Swapping side chains in a minibinder for a bacterial DUF1643 domain-containing protein

Target, the DUF1643 domain-containing protein: MTYLEASAVISPCGLYRYTLTRVWDPAKDPVVFCMLNPSTADGAQDDPTIRRCVGFARQWGYGGLTVVNLFAFRATLPRDLLKAADPVGPDNDRHIAAAAARRTVVCAWGSLGSTRREVAMRRRRAGIVAGLLTGFVALRHLGLTAAGQPMHPLYRPATVVPEPFHPATLTEAVS

Starting binder: NLSPEEFREFFRRFLLVVEADLEARLKDLEKEKKKKSSKEVEKAIKITKKAMKIVQKLLKKLAQ

The two are predicted to dock like this:
């Protein structure tokens, strides 16, 4: 696939990918996907997740997409986020807010993990991002897990449409 | 009920949303200026840039 724009904002140290952007029709609005953490895709190269998101965005009538993440740290595996000193990234909140402005945001970060430590970290971060975006933009999901988390794009059929999403914001509550 | 640190983070995130809105507004105004410049569009651009400088200065102070 040839894009009019294919880029990524990667931190100078290389450890964080704050955004990934693809544009194929600048006359149409882009859509934003908010996922868990960066995949292997970079400014020039798509991976299976990005290809799936591009397919959805085209089918829904958008002219591009921007990917943001709960955690900007470029980990090979999601469990490696626990090993990072700062898995979120110092500029991630700013990039998320800027990408979301006047856009539809599809949340698709998946389950909160399997260990107590993973769940606590991901629940807290998801609540912070939900709090950042709720009231600012309308949020969507592609389906919810049994625990109410927005499903990853690879688990959804090609015909899926985004539905309104009302995520829990940051609270002290336990699951 | 927020601690001082929790309130500081809440306020910082609020300012990030305001900054994002102002940036989006400025982009729309610059597009409008290219189509048809007017006194009203030029004034709106100046006001938006001034507001954005204030917000960015506050964000810089909060980063310390």
């Amino acid at each position: 696939m040839t894009y009019l724009e294919a880029s990524a904002v990667i931190s100078p140290c290389g450890l964080y990918r704050y955004t990934l952007t693809r544009v194929w029709d600048p006359a149409k609005d882009p859509v934003v996907f908010c996922m868990l953490n960066p995949s292997t895709a970079d400014g020039a190269q798509d991976d299976p997740t990005i290809r799936r998101c591009v397919g959805f965005a085209r089918q829904w009538g958008y002219g591009g997409l921007t990917v943001v993440n709960l955690f900007a740290f470029r980990a090979t595996l999601p469990r490696d986020l626990l090993k990072a000193a700062d898995p979120v990234g110092p500029d991630n909140d700013r990039h998320i807010a800027a990408a979301a402005a006047r856009r539809t945001v599809v949340c698709a970060w998946g389950s909160l993990g399997s260990t107590r430590r993973e769940v606590a970290m991901r629940r807290r971060r998801a609540g912070i991002v939900a709090g950042l975006l709720t009231g600012f933009v309308a949020l969507r999901h592609l389906g919810l897990t049994a625990a109410g988390q927005p499903m990853h794009p690879l688990y959804r059929p090609a015909t899926v449409v985004p539905e309104p999403f009302h995520p829990a914001t940051l609270t002290e509550a336990v699951s | 009920n927020l601690s001082p640190e929790e309130f500081r983070e809440f306020f910082r995130r609020f300012l990030l949303v305001v900054e994002a809105d102002l940036e989006a507004r400025l982009k729309d105004l610059e597009k409008e200026k290219k189509k048809k410049s007017s006194k009203e569009v030029e004034k709106a651009i100046k006001i938006t840039k001034k507001a954005m400088k204030i917000v960015q200065k506050l964000l810089k102070k909060l980063a310390q």

Nothing here is measured in a laboratory: structures and binding effects alike are computed predictions.

Does swapping the binder's lysine 50 to phenylalanine, alanine 51 to leucine, methionine 52 to leucine and leucine 58 to methionine leave binding unchanged?

Result: No, predicted binding rises, and this variant becomes the parent sequence, the base for further swaps. These second-helix positions make no lasting target contact, so the benefit may be indirect. Elsewhere, binder Arg25 settles against target Arg102.

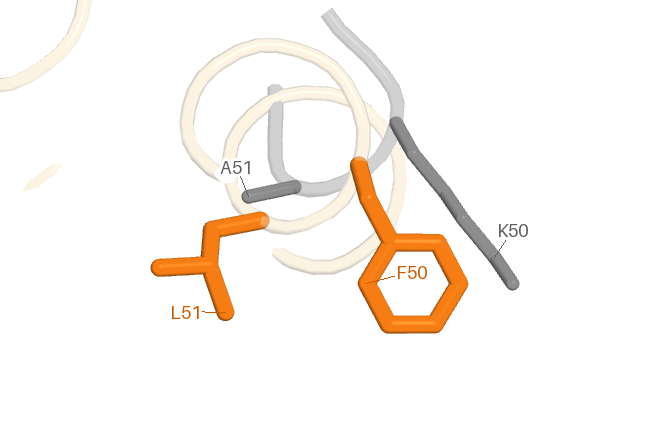
Lysine 50 to phenylalanine and alanine 51 to leucine, old side chains gray and new orange, with no target residue (otherwise blue) near enough to draw. Here and below, any dashes link polar atoms that lie close in one sampled model; the text goes by what most predictions agree on, which may be fewer bonds.

After swapping aspartate 21 to isoleucine, does binding go down?

Result: No, it is predicted to go up, and the swap is kept. This first-helix position trades a salt bridge with target Arg102 for packing against target Phe136, whose aromatic ring probably suits a nonpolar neighbor.

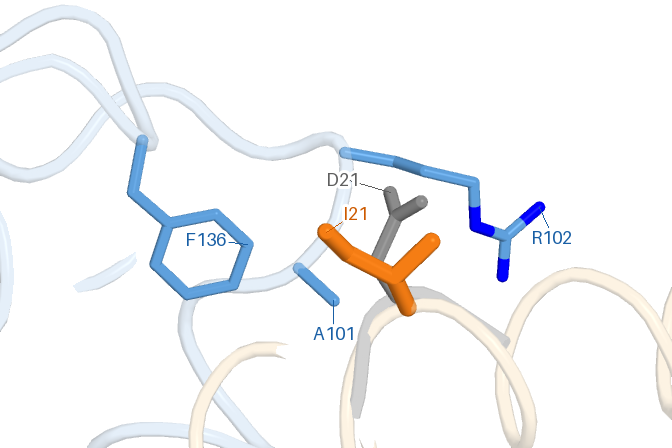
Aspartate 21 to isoleucine, with target Ala101, Arg102 and Phe136.

With leucine 16 to isoleucine, would the complex be more or less stable?

Result: About equally stable in the prediction, so the parent sequence stays. Both isomers rest against target Asp93 and Arg94.

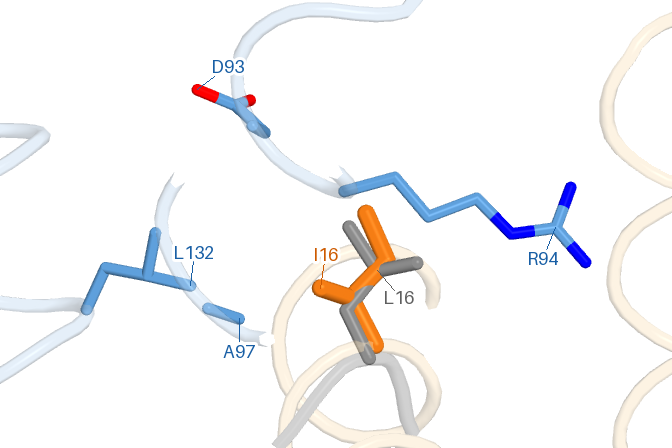
Leucine 16 to isoleucine, with target Asp93 and Arg94.

Is the aspartate 28 to asparagine variant a weaker or stronger partner?

Result: Far weaker, by prediction. First-helix Asp28 pairs with target Arg102, and a neutral amide cannot form that salt bridge. The variant cannot be placed reliably on the target, so this explanation is tentative.

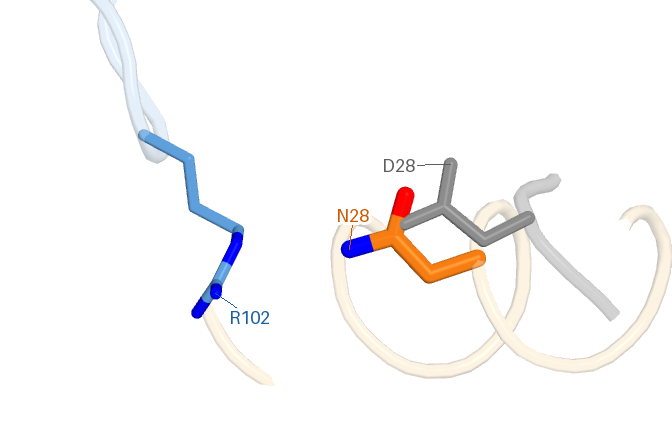
Aspartate 28 to asparagine, with target Arg102.

How do arginine 13 to serine, lysine 36 to asparagine and serine 37 to aspartate alter the interaction?

Result: The modelled interaction is diminished. In the first helix, Ser13 still meets target Leu132 but loses Ile128 and the salt bridge to Asp93. The two loop swaps make no lasting contact, leaving the shortened side chain the likelier cause.

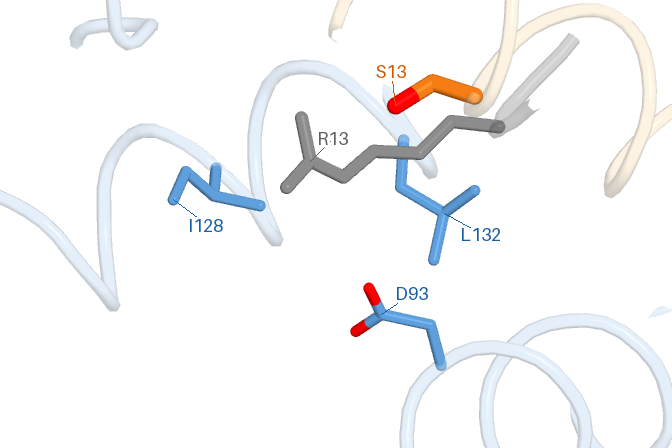
Arginine 13 to serine, with target Asp93, Ile128 and Leu132.

How does glutamate 23 to glycine compare with the parent sequence in affinity?

Result: It comes out ahead in predicted affinity and is carried forward. First-helix Glu23 only grazes target Ala98 and glycine has no regular partner, so the contacts do not explain the gain.

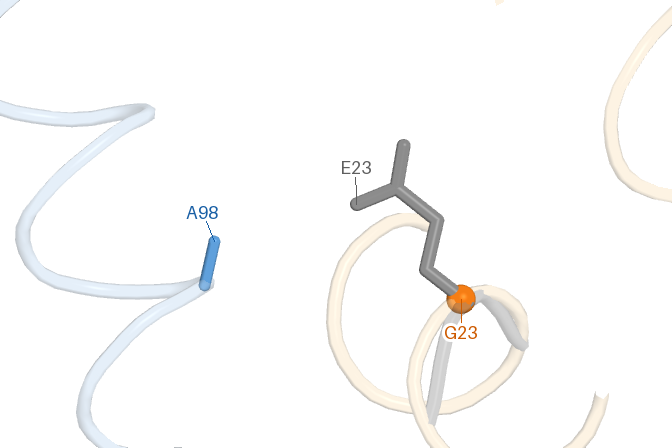
Glutamate 23 to glycine, with target Ala98.

Do arginine 13 to serine, isoleucine 21 to arginine, arginine 25 to phenylalanine and aspartate 28 to proline leave binding unchanged?

Result: No, computed binding drops sharply. Positions 13 and 28 lose their salt bridges to target Asp93 and Arg102, and proline may disturb the helix. A new hydrogen bond from Arg21 to the backbone of target Gly135 apparently cannot compensate.

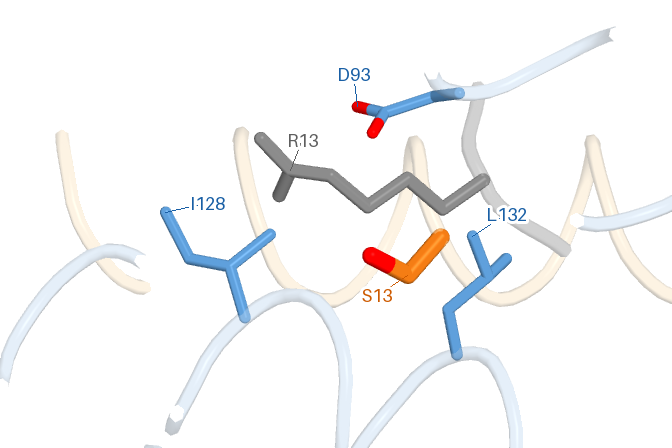
Arginine 13 to serine, with target Asp93, Ile128 and Leu132.

Does binding fall after swapping arginine 13 to tyrosine?

Result: Yes, predicted binding falls steeply. Tyrosine still lies against target Ile128 and Leu132 but forms no salt bridge with Asp93. The missing charge or the rigid ring may be responsible.

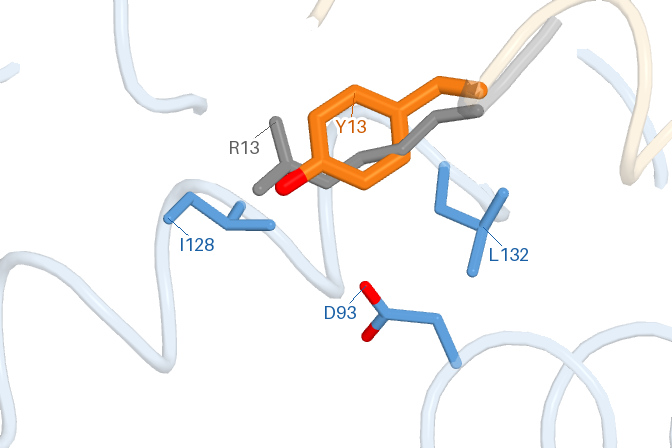
Arginine 13 to tyrosine, with target Asp93, Ile128 and Leu132.

Would leucine 16 to isoleucine, valine 17 to proline, isoleucine 21 to glutamine and lysine 60 to glutamate make the complex more or less stable?

Result: Less stable, as modelled. Gln21 only brushes target Phe136, and binder Arg13 loses its bridge to target Asp93. Pro17 retains valine's contacts with target Leu132 and Phe136 but, lacking a backbone amide hydrogen, may strain the first helix.

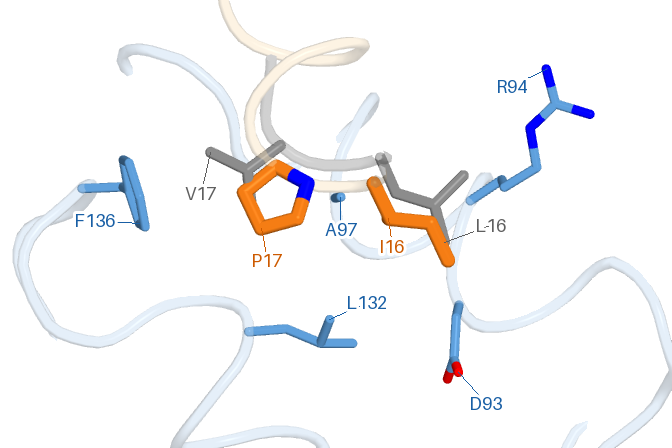
Leucine 16 to isoleucine and valine 17 to proline, with target Asp93, Arg94, Leu132 and Phe136.

Do leucine 2 to asparagine, phenylalanine 10 to leucine and valine 17 to arginine make a weaker or stronger partner?

Result: A stronger one, by prediction, and all three enter the parent sequence. Arg17 keeps the packing against target Leu132 and Phe136 and adds hydrogen bonds to the backbone of Gly131, Leu132 and Thr134. Carbonyls exposed where that target helix ends plausibly welcome a positive donor.

The binder also shifts: Leu10 reaches target Thr171, while binder Arg13 gives up its bridge to target Asp93 and contact with Ile128 to bond with the Gly131 backbone. No single swap can take the credit.

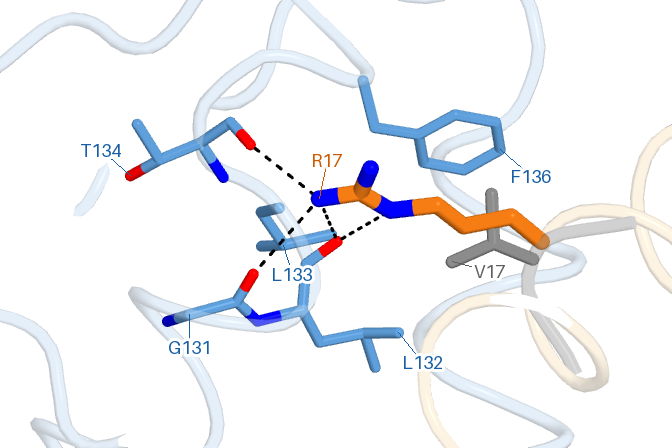
Valine 17 to arginine, with target Gly131, Leu132, Thr134 and Phe136.

What do arginine 13 to leucine, arginine 17 to phenylalanine, alanine 24 to aspartate and glutamine 56 to tryptophan do to the interaction?

Result: The computed interaction is greatly diminished. Leu13 and Phe17 pack widely but cannot make the arginines' hydrogen bonds. The binder moves, pulling Ala20 off target Ala97 and Ile21 off target Phe136.

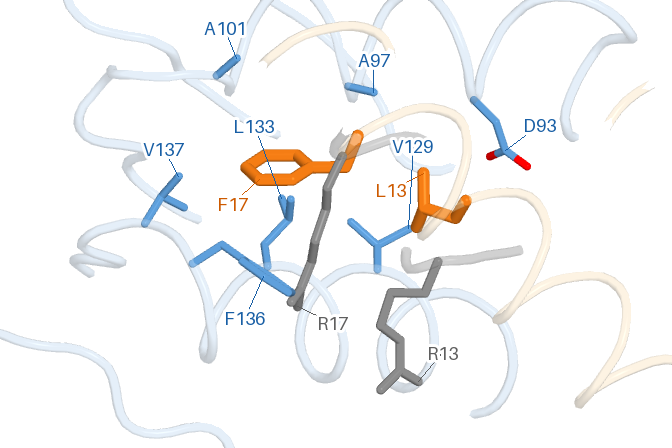
Arginine 17 to phenylalanine and arginine 13 to leucine, with target Asp93, Ala97, Leu133 and Phe136.

How does arginine 17 to proline measure up to the parent sequence?

Result: Its predicted affinity falls far short. Proline touches target Leu132 and Phe136 without hydrogen bonding, and binder Arg13 loses target Gly131 as the binder shifts. Helix strain may add to the cost.

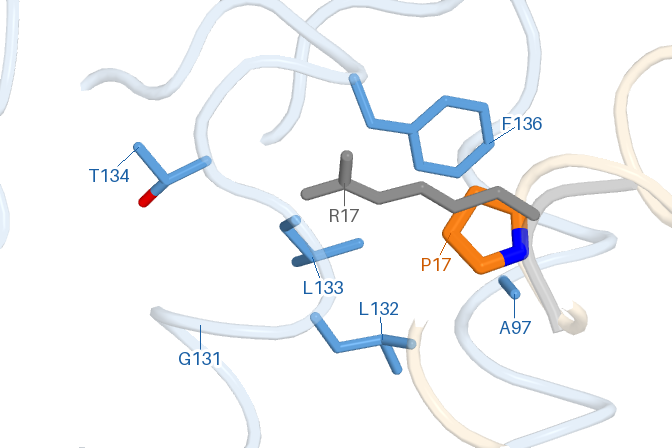
Arginine 17 to proline, with target Gly131, Leu132, Thr134 and Phe136.

Is binding unchanged by glutamate 9 to lysine, arginine 13 to leucine, glutamate 19 to aspartate and arginine 25 to tyrosine?

Result: No, it is expected to decline. Lys9 leaves target Thr171 and approaches the similarly charged target Arg124, while Leu13 loses the hydrogen bond to target Gly131. Either could hurt. Asp19 preserves the salt bridge to target Arg94.

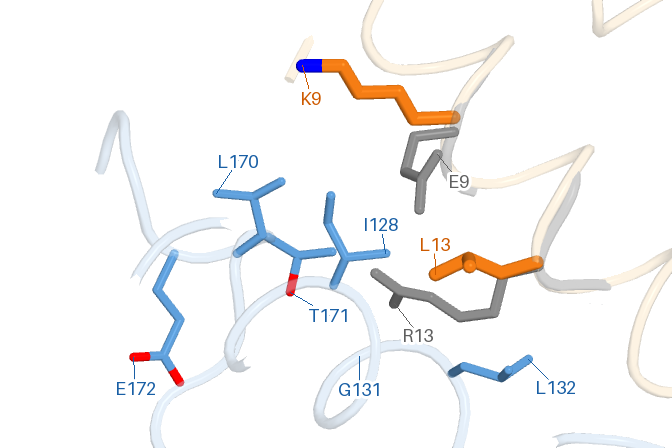
Arginine 13 to leucine and glutamate 9 to lysine, with target Gly131, Leu132 and Thr171.

Does binding go down with alanine 24 to leucine?

Result: No, predicted binding stays about level, and the swap is not kept. Leucine touches target Ala101 as well as Arg102, but binder Asp28 loses its salt bridge to the latter. The effects may cancel.

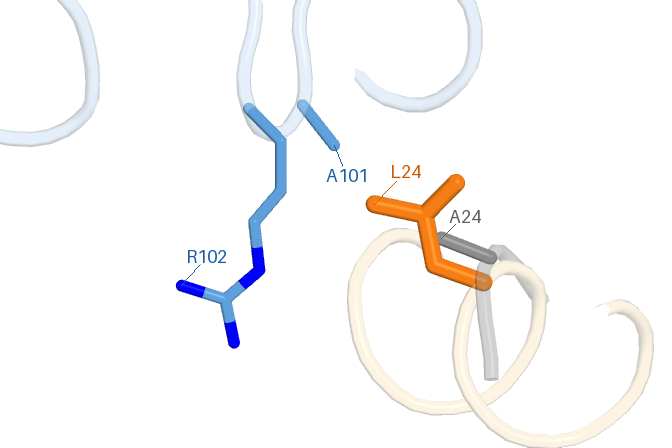
Alanine 24 to leucine, with target Ala101 and Arg102.

Is the complex more or less stable with glutamate 9 to threonine, arginine 17 to valine and aspartate 28 to valine?

Result: Less stable, in the prediction. Thr9 loses target Thr171, Val17 cannot hydrogen bond to the target backbone, and Val28 meets target Arg102 without a salt bridge. The binder shifts, also breaking its Arg12 bridge to target Asp93.

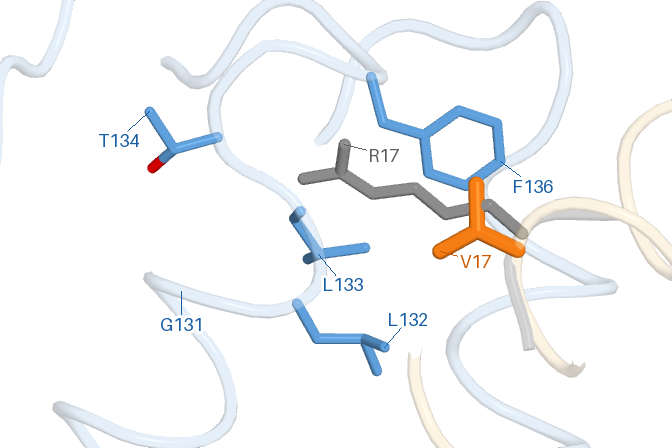
Arginine 17 to valine, with target Gly131, Leu132, Thr134 and Phe136.

Is the glutamate 6 to aspartate variant a weaker or stronger partner?

Result: Neither, as computed, so the parent sequence stands. Early in the first helix, Glu6 only skims target Thr171, so shortening it probably forfeits little.

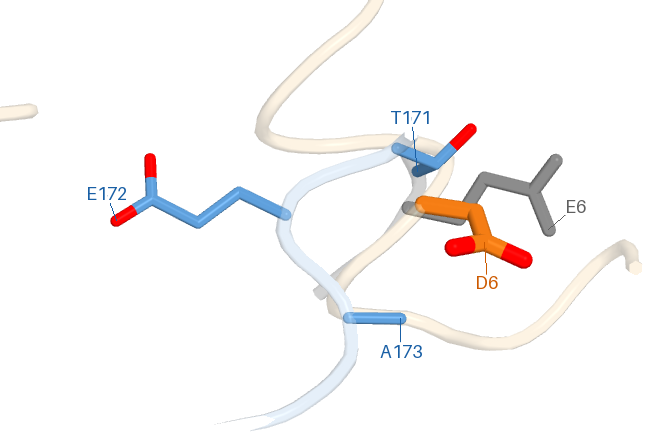
Glutamate 6 to aspartate, with target Thr171, Glu172 and Ala173.

How does arginine 17 to leucine alter the interaction?

Result: The predicted interaction weakens. Leucine suits a helix and keeps the packing against target Leu132 and Phe136, but the hydrogen bonds to the target backbone vanish. This lone swap suggests that arginine's polar tip matters in itself.

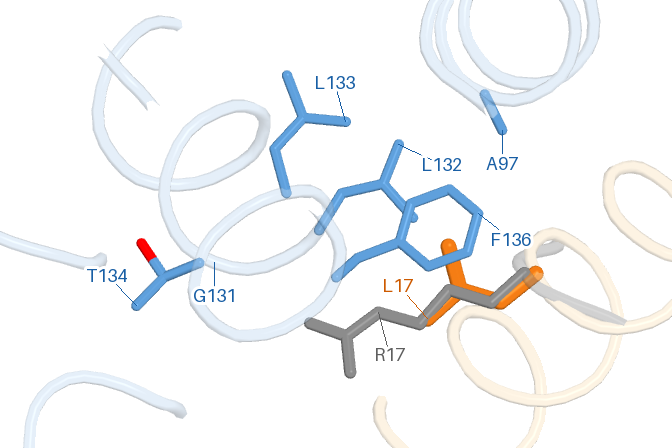
Arginine 17 to leucine, with target Gly131, Leu132, Thr134 and Phe136.

How does a variant with arginine 17 to glutamate, glutamate 19 to glutamine, isoleucine 21 to glutamate and arginine 25 to glutamine compare with the parent sequence?

Result: It trails far behind in predicted affinity, and no dependable bound structure emerges. By inference, Glu17 cannot donate bonds to the target's carbonyls, Gln19 lacks the charge for target Arg94, and Glu21 poorly suits target Phe136.

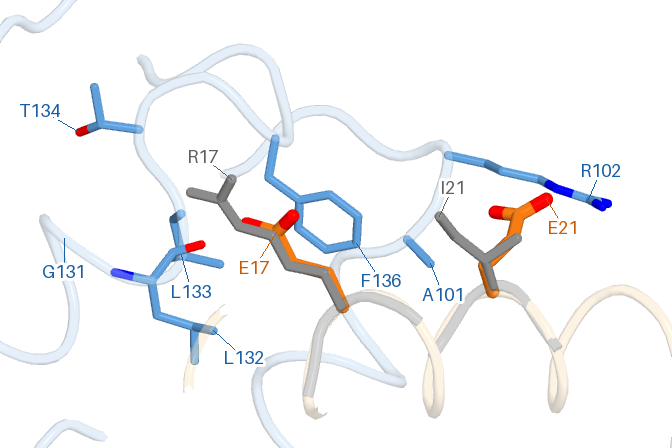
Arginine 17 to glutamate and isoleucine 21 to glutamate, laid onto the parent's pose, with target Arg102, Gly131, Thr134 and Phe136.

Do glutamate 5 to histidine, glutamate 6 to methionine, alanine 20 to leucine and isoleucine 21 to alanine leave binding unchanged?

Result: No, modelled binding drops greatly, and the binder's placement is uncertain. Ala20 sits against target Ala97 and Phe136, where leucine may not fit, and Ala21 may be too short to reach that ring.

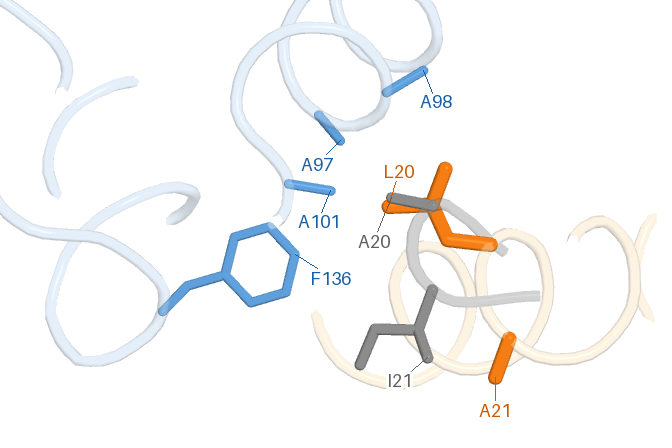
Alanine 20 to leucine and isoleucine 21 to alanine, with target Ala97 and Phe136.

The best design is the parent sequence completed by leucine 2 to asparagine, phenylalanine 10 to leucine and valine 17 to arginine. It also carries Ile21, Gly23, Phe50, Leu51, Leu52 and Met58, and ranks far above the start, with a confidently predicted interface.

Final binder: NNSPEEFRELFRRFLLRVEAILGARLKDLEKEKKKKSSKEVEKAIKITKFLLKIVQKMLKKLAQ

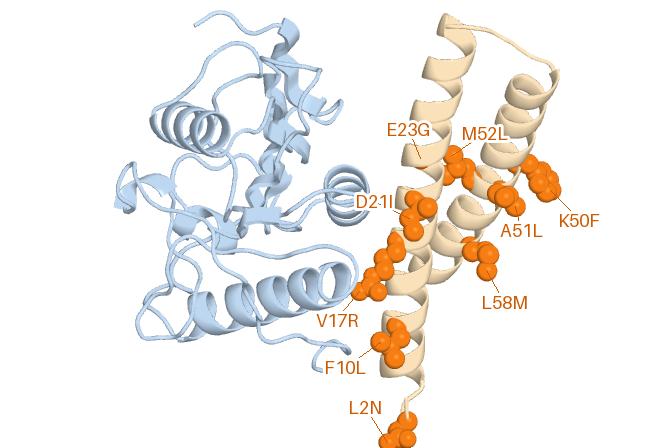
The final complex, target pale blue and binder pale orange, with side chains that differ from the start as orange spheres.

The predictions favor an interface carried by the binder's first helix. At its center, Arg13 and Arg17 donate hydrogen bonds to the target backbone around Gly131 while lying against Leu132. Nonpolar side chains support them: leucine or a similar residue at 16, probably a small one at 20, and isoleucine at 21 against target Phe136. Around these, binder Arg12, Glu19 and Asp28 complement the charges of target Asp93, Arg94 and Arg102, and binder Glu9 and Leu10 meet target Thr171.

Binder positions 6 and 24 tolerate some change. The predictions disfavor tyrosine at 13, leucine or proline at 17, and asparagine at 28. Less certainly, since the evidence comes from combined swaps, they also argue against bulk at 20 and trading Arg13's hydrogen bonding for nonpolar packing.